We started from a nanobody of 119 residues, modelled with all three CDR loops resting against its target, TusD, a DsrE-family component of the TusBCD sulfur relay complex from Succinivibrio.

The target sequence: MKVLVIIKSPPASQVVHEIATNTIGQLCSNSDVEISGIFFTDSSVSLSSKGICQISSLCNLQENYLKISKNMSIPLFVCGRAFMEQGLAKENICDGFVLSGNMELSMLICSTDKILEF

The starting nanobody: EVQLLESGGGEVQPGGSLRLSCAASGFTVRLYIMSWYRQAPGKQREWVSHILPPGSTEYAESVKGRFTISRDNAKNTLYLQMSSLRAEDTAVYYCARQLGPFYPEDAVWGQGTLVTVKP

All structures and binding effects here came from computation rather than experiment. Residues are numbered sequentially along each chain, not by an antibody scheme.

CDR1 lay against target residues Ser73 to Pro75 and reached Asp95, Gly96 and Val98. CDR2 covered a hydrophobic patch formed by the target's Pro75, Phe77 and Leu108. CDR3 paired with the backbone of target Leu99 and formed salt bridges with target Lys90 and Asp95. Each trial was compared with the baseline, meaning the best design up to that point.

In the first trial, p.Pro54Val in CDR2, the modelled interaction got stronger. Like the proline, the valine packed against the target's Phe77 and Leu108. With the partners unchanged, we can only infer that the branched side chain, or a freer backbone, suited this patch better. Val54 joined the baseline.

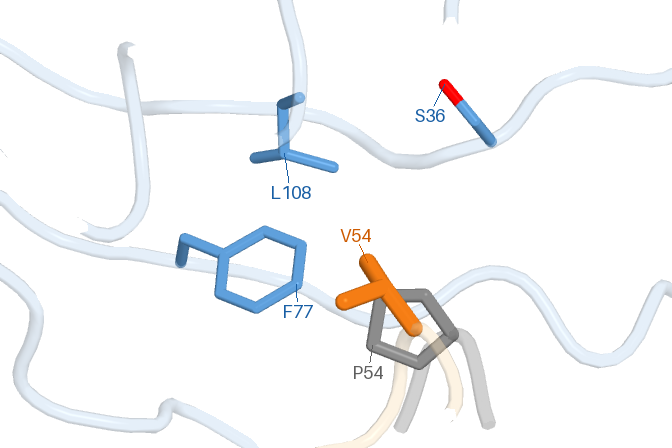
The change p.Pro54Val near target Phe77 and Leu108, with the old side chain in gray, the new one in orange and target residues in blue. Here and below, any dashes link polar atoms that lie close in one sampled model; some don't hold up in repeat predictions, and the text doesn't count them.

Trial 2, p.Tyr32Lys in CDR1, was predicted to be strongly deleterious. The tyrosine had hydrogen-bonded to target Asp95 and to the backbone of Gly96, against which it also lay. A lysine might seem a natural partner for that aspartate, yet the variant could not be placed reliably on the target.

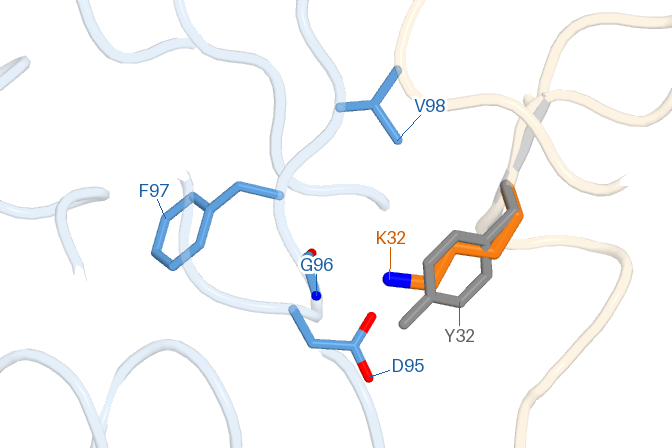
The change p.Tyr32Lys, overlaid on the earlier pose beside target Asp95 and Gly96.

With p.Leu31Ser in trial 3, predicted affinity was much lower. This CDR1 leucine had nestled against the target loop of Ser73, Ile74 and Pro75, and without it no dependable binding arrangement emerged. Serine was probably too small and polar to cover that largely nonpolar surface.

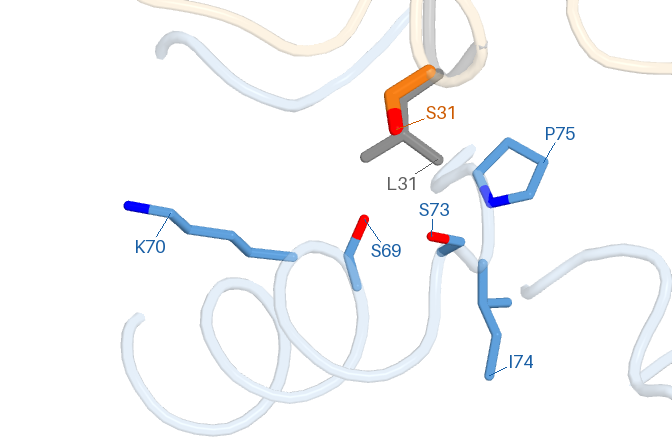
The change p.Leu31Ser, overlaid on the earlier pose beside target Ser73, Ile74 and Pro75.

Trial 4 combined p.Leu52Ile and p.Pro53Tyr in CDR2, and came out far behind in the prediction. Leu52 had only grazed target Glu104 and Met107, whereas Pro53 had sat against target Pro75 and Phe77. The variant's position was uncertain, and this trial alone could not apportion the blame.

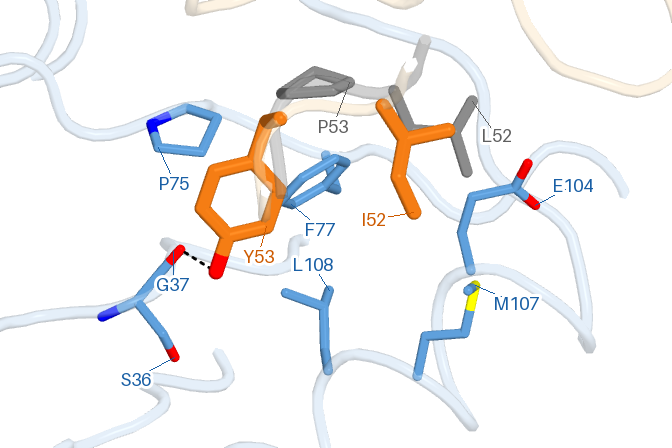
The changes p.Leu52Ile and p.Pro53Tyr, with target Pro75, Phe77, Glu104 and Met107.

In trial 5, p.Tyr32Pro was expected to hurt badly. Proline cannot reproduce the tyrosine's hydrogen bonds to target Asp95 and Gly96, and its constrained backbone may have distorted CDR1. No convincing complex was obtained.

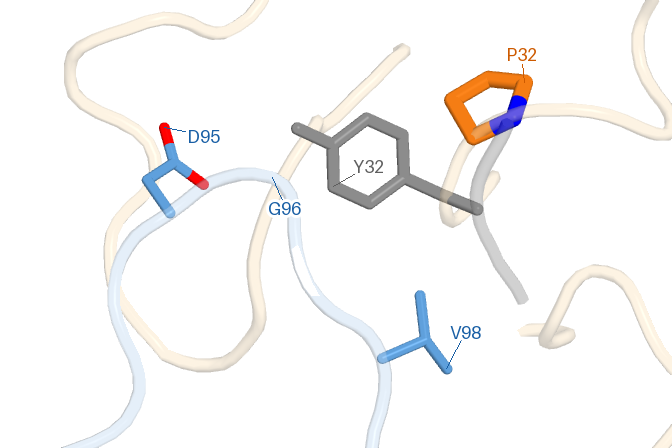
The change p.Tyr32Pro, with target Asp95, Gly96 and Val98.

Trial 6 took p.Pro53Tyr alone, and the modelled interaction became far weaker. The nanobody again lacked a reliable placement, so this change was damaging even without p.Leu52Ile. The compact proline ring presumably fitted against target Pro75 and Phe77, or shaped CDR2, in a way a bulky tyrosine could not.

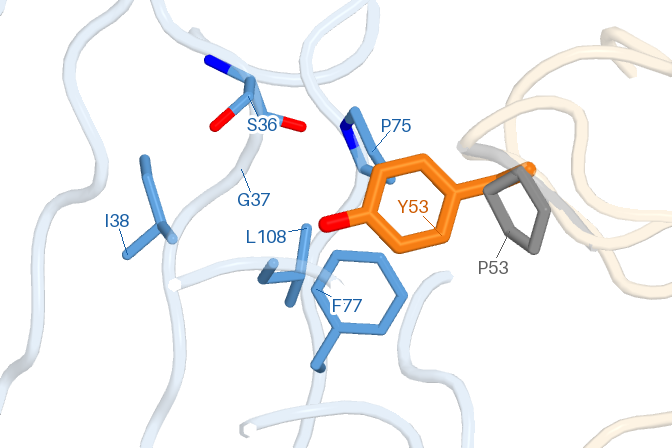
The change p.Pro53Tyr, overlaid on the earlier pose beside target Pro75 and Phe77.

Trial 7 paired p.Tyr32Asn in CDR1 with p.Leu99Ile in CDR3, and came out ahead in the prediction. Asn32 gave up the tyrosine's hydrogen bonds and merely brushed target Val98. Ile99 preserved the leucine's packing against target Lys90, Ile93 and Leu99, along with the backbone hydrogen bond to that Leu99. Elsewhere, binder Ser56 met target Met107, binder Tyr103 left target Leu99, and binder Asp106 lost its salt bridge to target Lys90.

Neither change could be credited alone, and both entered the baseline. The tyrosine's hydrogen bonds were dispensable here, which suggests that lysine and proline at position 32 had brought problems of their own.

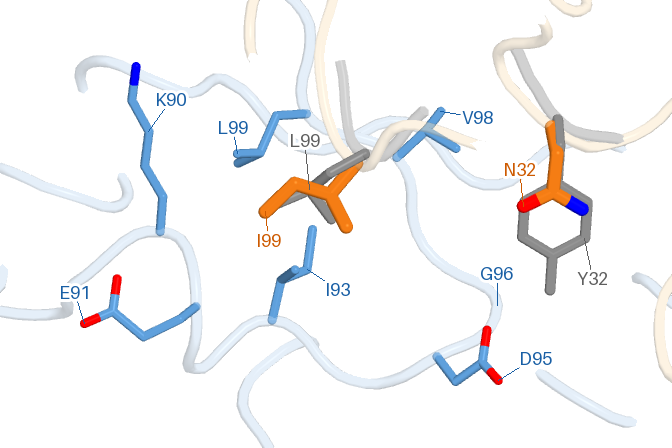
The changes p.Tyr32Asn and p.Leu99Ile, with target Lys90, Ile93, Asp95, Val98 and Leu99.

In trial 8, p.Tyr103Asp in CDR3 lowered predicted affinity sharply. The tyrosine had leaned on target Lys90, whose long hydrocarbon stem can support an aromatic ring. Aspartate offered a complementary charge but much less surface, and the model could not settle on a binding mode.

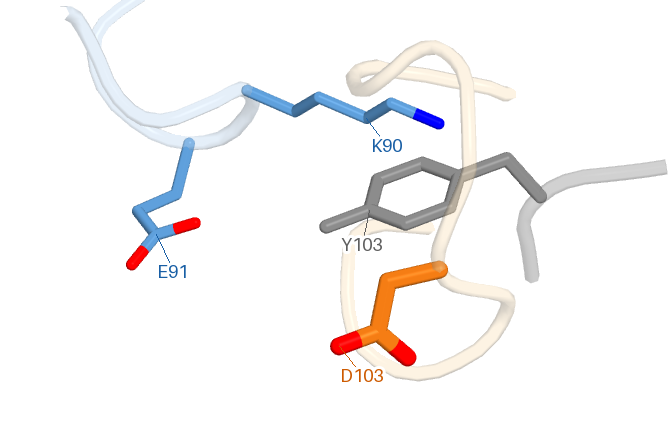
The change p.Tyr103Asp, overlaid on the earlier pose beside target Lys90 and Glu91.

Trial 9, p.Arg97Ser, was predicted to be highly deleterious. This CDR3 arginine had formed the salt bridge with target Asp95, for which serine has neither the reach nor the charge. No trustworthy pose remained, suggesting that the ion pair anchored the loop.

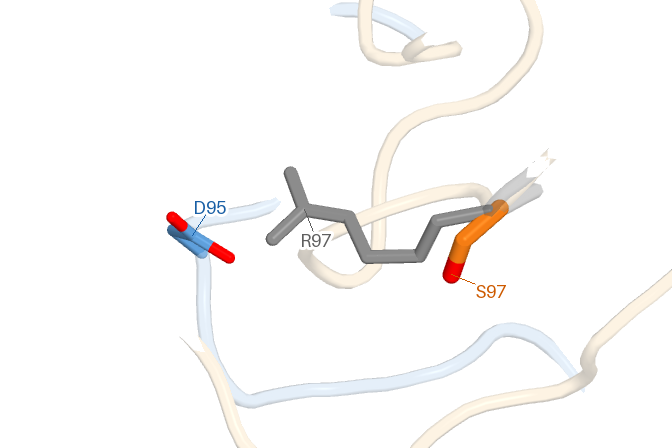
The change p.Arg97Ser, overlaid on the earlier pose beside target Asp95.

Trial 10 brought p.Arg30Tyr in CDR1 together with p.Pro101Gln in CDR3, and the modelled interaction was much weaker. Arg30 had skimmed target Ser73 and Pro75, while Tyr30 made no lasting contact. Gln101 retained the proline's light touch on target Leu99 and also grazed Met103. Binder Tyr103 even gained packing against target Met84 and Leu99, as did binder Asp106 against Lys90, so the contacts did not explain the loss.

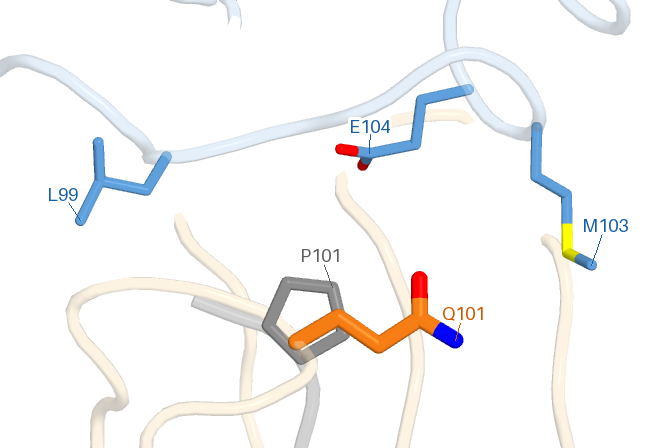
The change p.Pro101Gln, with target Leu99, Met103 and Glu104.

The CDR2 change in trial 11, p.Leu52Ala, was expected to hurt. In this baseline the leucine rested on target Glu104, a contact that alanine did not maintain. Binder Tyr103 regained its packing against target Leu99, apparently without making up the difference.

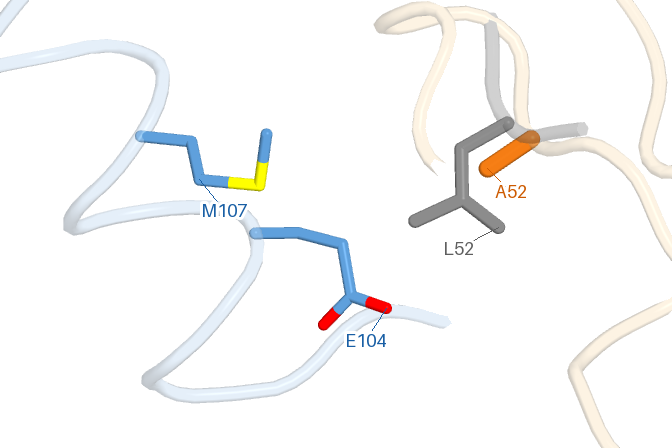
The change p.Leu52Ala, with target Glu104 and Met107.

Trial 12, p.Tyr103Val, fell behind in the prediction. Where the tyrosine had lain against target Lys90, valine hardly reached it. Being hydrophobic did not seem to be enough for so short a side chain.

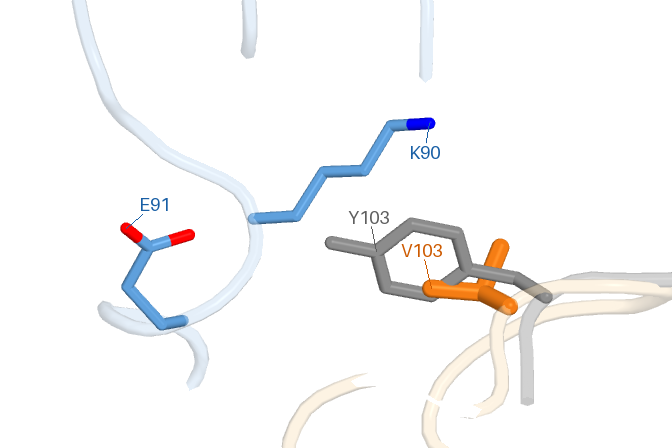
The change p.Tyr103Val, with target Lys90 and Glu91.

When trial 13 combined p.Ile33Thr with p.Tyr103Asp, predicted affinity was far lower. Ile33 in CDR1 had packed against target Val98, and Tyr103 against target Lys90. With both made more polar, the complex was poorly defined. Since p.Tyr103Asp alone had already done this, we learned little about the threonine.

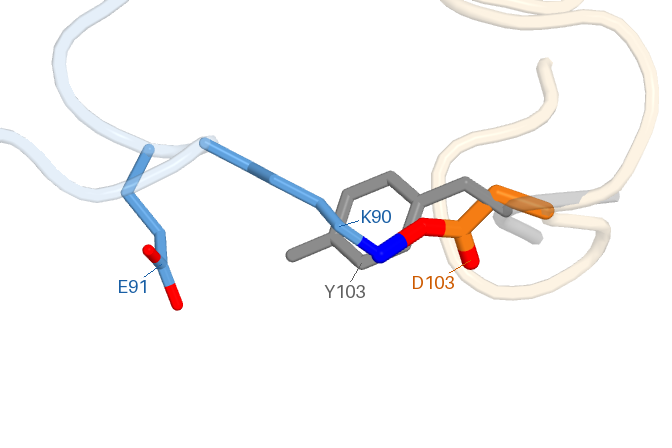
The change p.Tyr103Asp, with target Lys90 and Glu91.

In trial 14, p.Asp106Gly in CDR3 was predicted to be beneficial. The aspartate, no longer bridged to target Lys90, had been left near the like charge of target Glu91. Glycine made no stable contact itself, but binder Tyr103 now packed against Glu91 and hydrogen-bonded to it. Relief of repulsion was a plausible reason, perhaps aided by a more flexible loop. Gly106 was carried forward.

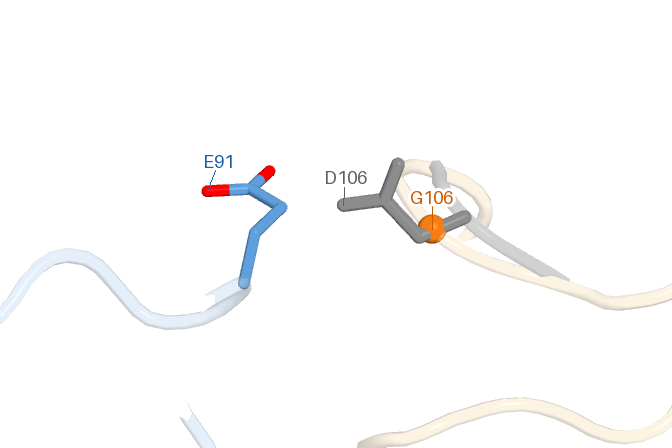
The change p.Asp106Gly, with target Glu91.

Trial 15 applied p.Tyr103Asp to this new baseline, and the modelled interaction weakened greatly. This time the aspartate formed a salt bridge with target Lys90. That apparently did not repay the loss of the tyrosine's packing against Lys90 and Glu91 and its hydrogen bond to Glu91.

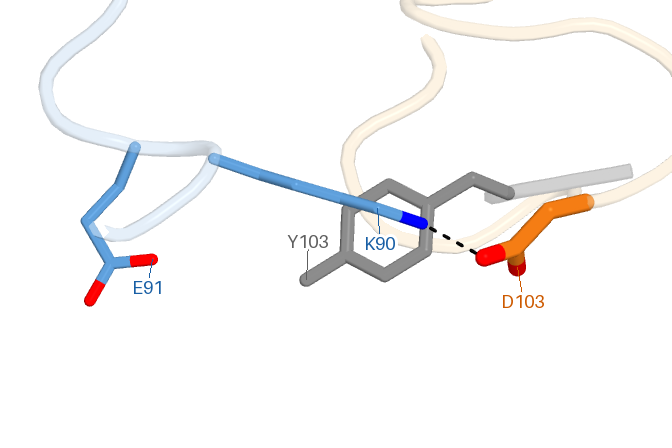
The change p.Tyr103Asp, beside target Lys90 and Glu91.

Trial 16, p.Leu31Tyr, was expected to hurt severely. The leucine's fit against target Ser73, Ile74 and Pro75 gave way to an uncertain placement of the whole nanobody. Taken with the serine variant, this suggested that the target loop preferred a medium-sized aliphatic partner.

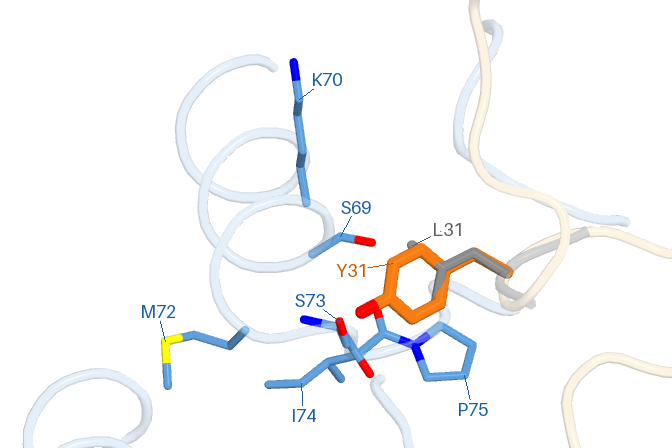
The change p.Leu31Tyr, overlaid on the earlier pose beside target Ser73, Ile74 and Pro75.

With p.Ile99Met in trial 17, predicted affinity was lower. Methionine kept the backbone hydrogen bond to target Leu99 and the contact with Ile93, but no longer packed against target Lys90 or Leu99. Binder Tyr103 also lost its packing against Glu91. An unbranched chain probably filled this space less snugly.

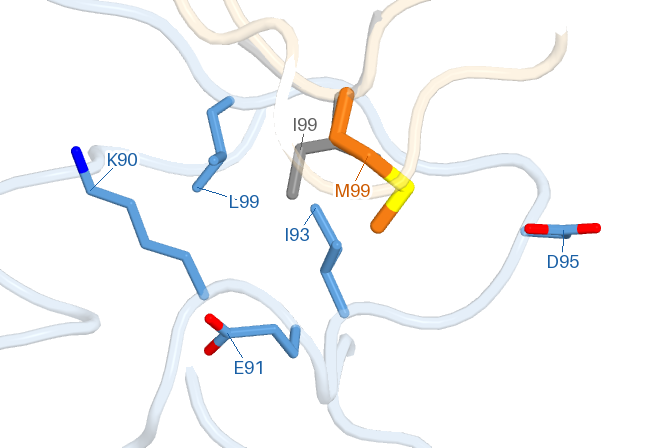
The change p.Ile99Met, with target Lys90, Ile93 and Leu99.

Trial 18 joined p.Glu58Met in CDR2 to p.Ile99Tyr, and came out far behind in the prediction. Neither residue at position 58 engaged the target steadily. Tyr99 kept the backbone bond and the Ile93 contact and added a hydrogen bond to target Asp95, but the same packing was lost as with methionine. Poor fit at position 99 seemed likely, although p.Glu58Met may have contributed.

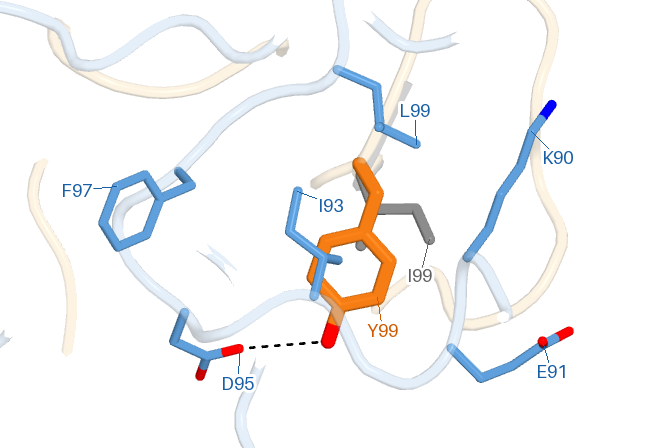
The change p.Ile99Tyr, with target Lys90, Ile93, Asp95 and Leu99.

In trial 19, p.Phe102Asp and p.Tyr103Asp were made together in CDR3, and the modelled interaction got stronger. Position 102 had no persistent target contact before or after. Asp103 again traded the tyrosine's contacts with target Lys90 and Glu91 for a salt bridge to Lys90. Now, however, binder Glu105 also packed against Lys90, and binder Val54 reached target Glu104.

Because p.Tyr103Asp alone had been strongly deleterious in the prediction on this same baseline, its effect evidently depended on the accompanying change, or was outweighed by it. Asp102 may have let the loop settle differently, but it was never tried alone. Both changes were kept.

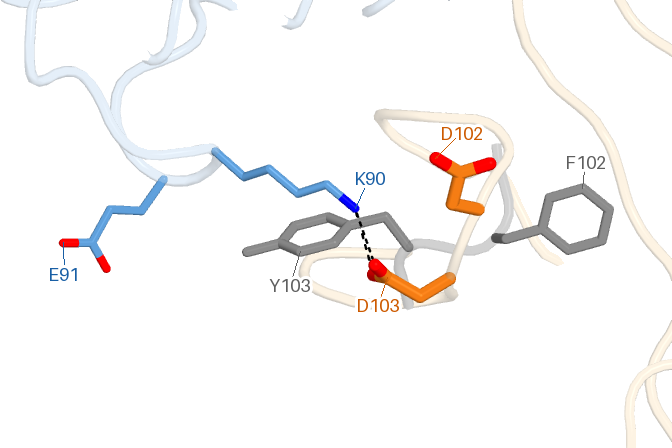
The changes p.Phe102Asp and p.Tyr103Asp, with target Lys90 and Glu91.

That gave the best design overall: EVQLLESGGGEVQPGGSLRLSCAASGFTVRLNIMSWYRQAPGKQREWVSHILPVGSTEYAESVKGRFTISRDNAKNTLYLQMSSLRAEDTAVYYCARQIGPDDPEGAVWGQGTLVTVKP

It carried p.Tyr32Asn, p.Pro54Val, p.Leu99Ile, p.Phe102Asp, p.Tyr103Asp and p.Asp106Gly. It came out far ahead of the starting design in the prediction, and its interface was modelled with moderate confidence.

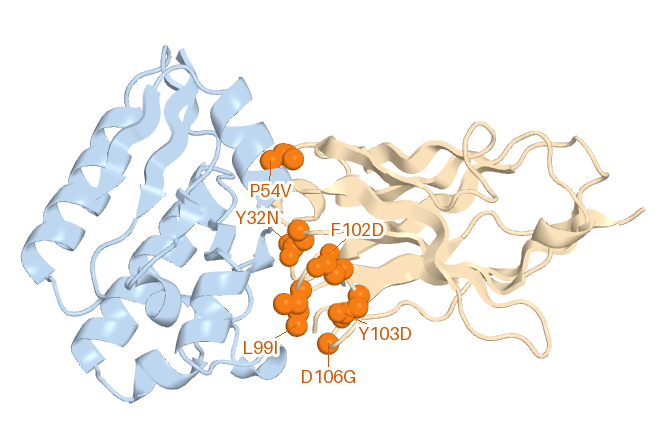
The whole final complex, with the target in pale blue, the binder in pale orange and side chains that differ from the start as orange spheres.

So what did this target want from a binder? The predictions favored closely fitting nonpolar side chains: Leu31 on the target's Ser73 to Pro75 loop, Pro53 on Pro75 and Phe77, Val54 between Phe77 and the helix bearing Leu108, and Leu52 reaching Glu104. Binder Ile33 stayed on target Val98, though it was never tested alone. In CDR3 they favored Arg97 opposite target Asp95, and a branched aliphatic residue at position 99, packed against target Ile93 and Leu99 with its backbone hydrogen bond intact.

Around target Lys90 and Glu91, the preference depended on context. The predictions favored glycine over aspartate at binder position 106, and either tyrosine at 103 or, better, aspartates at both 102 and 103. They argued against Asp103 alone, valine at 103, lysine or proline at 32, methionine at 99, tyrosine at 31 or 53, and shortening the side chains at 31, 52 or 97.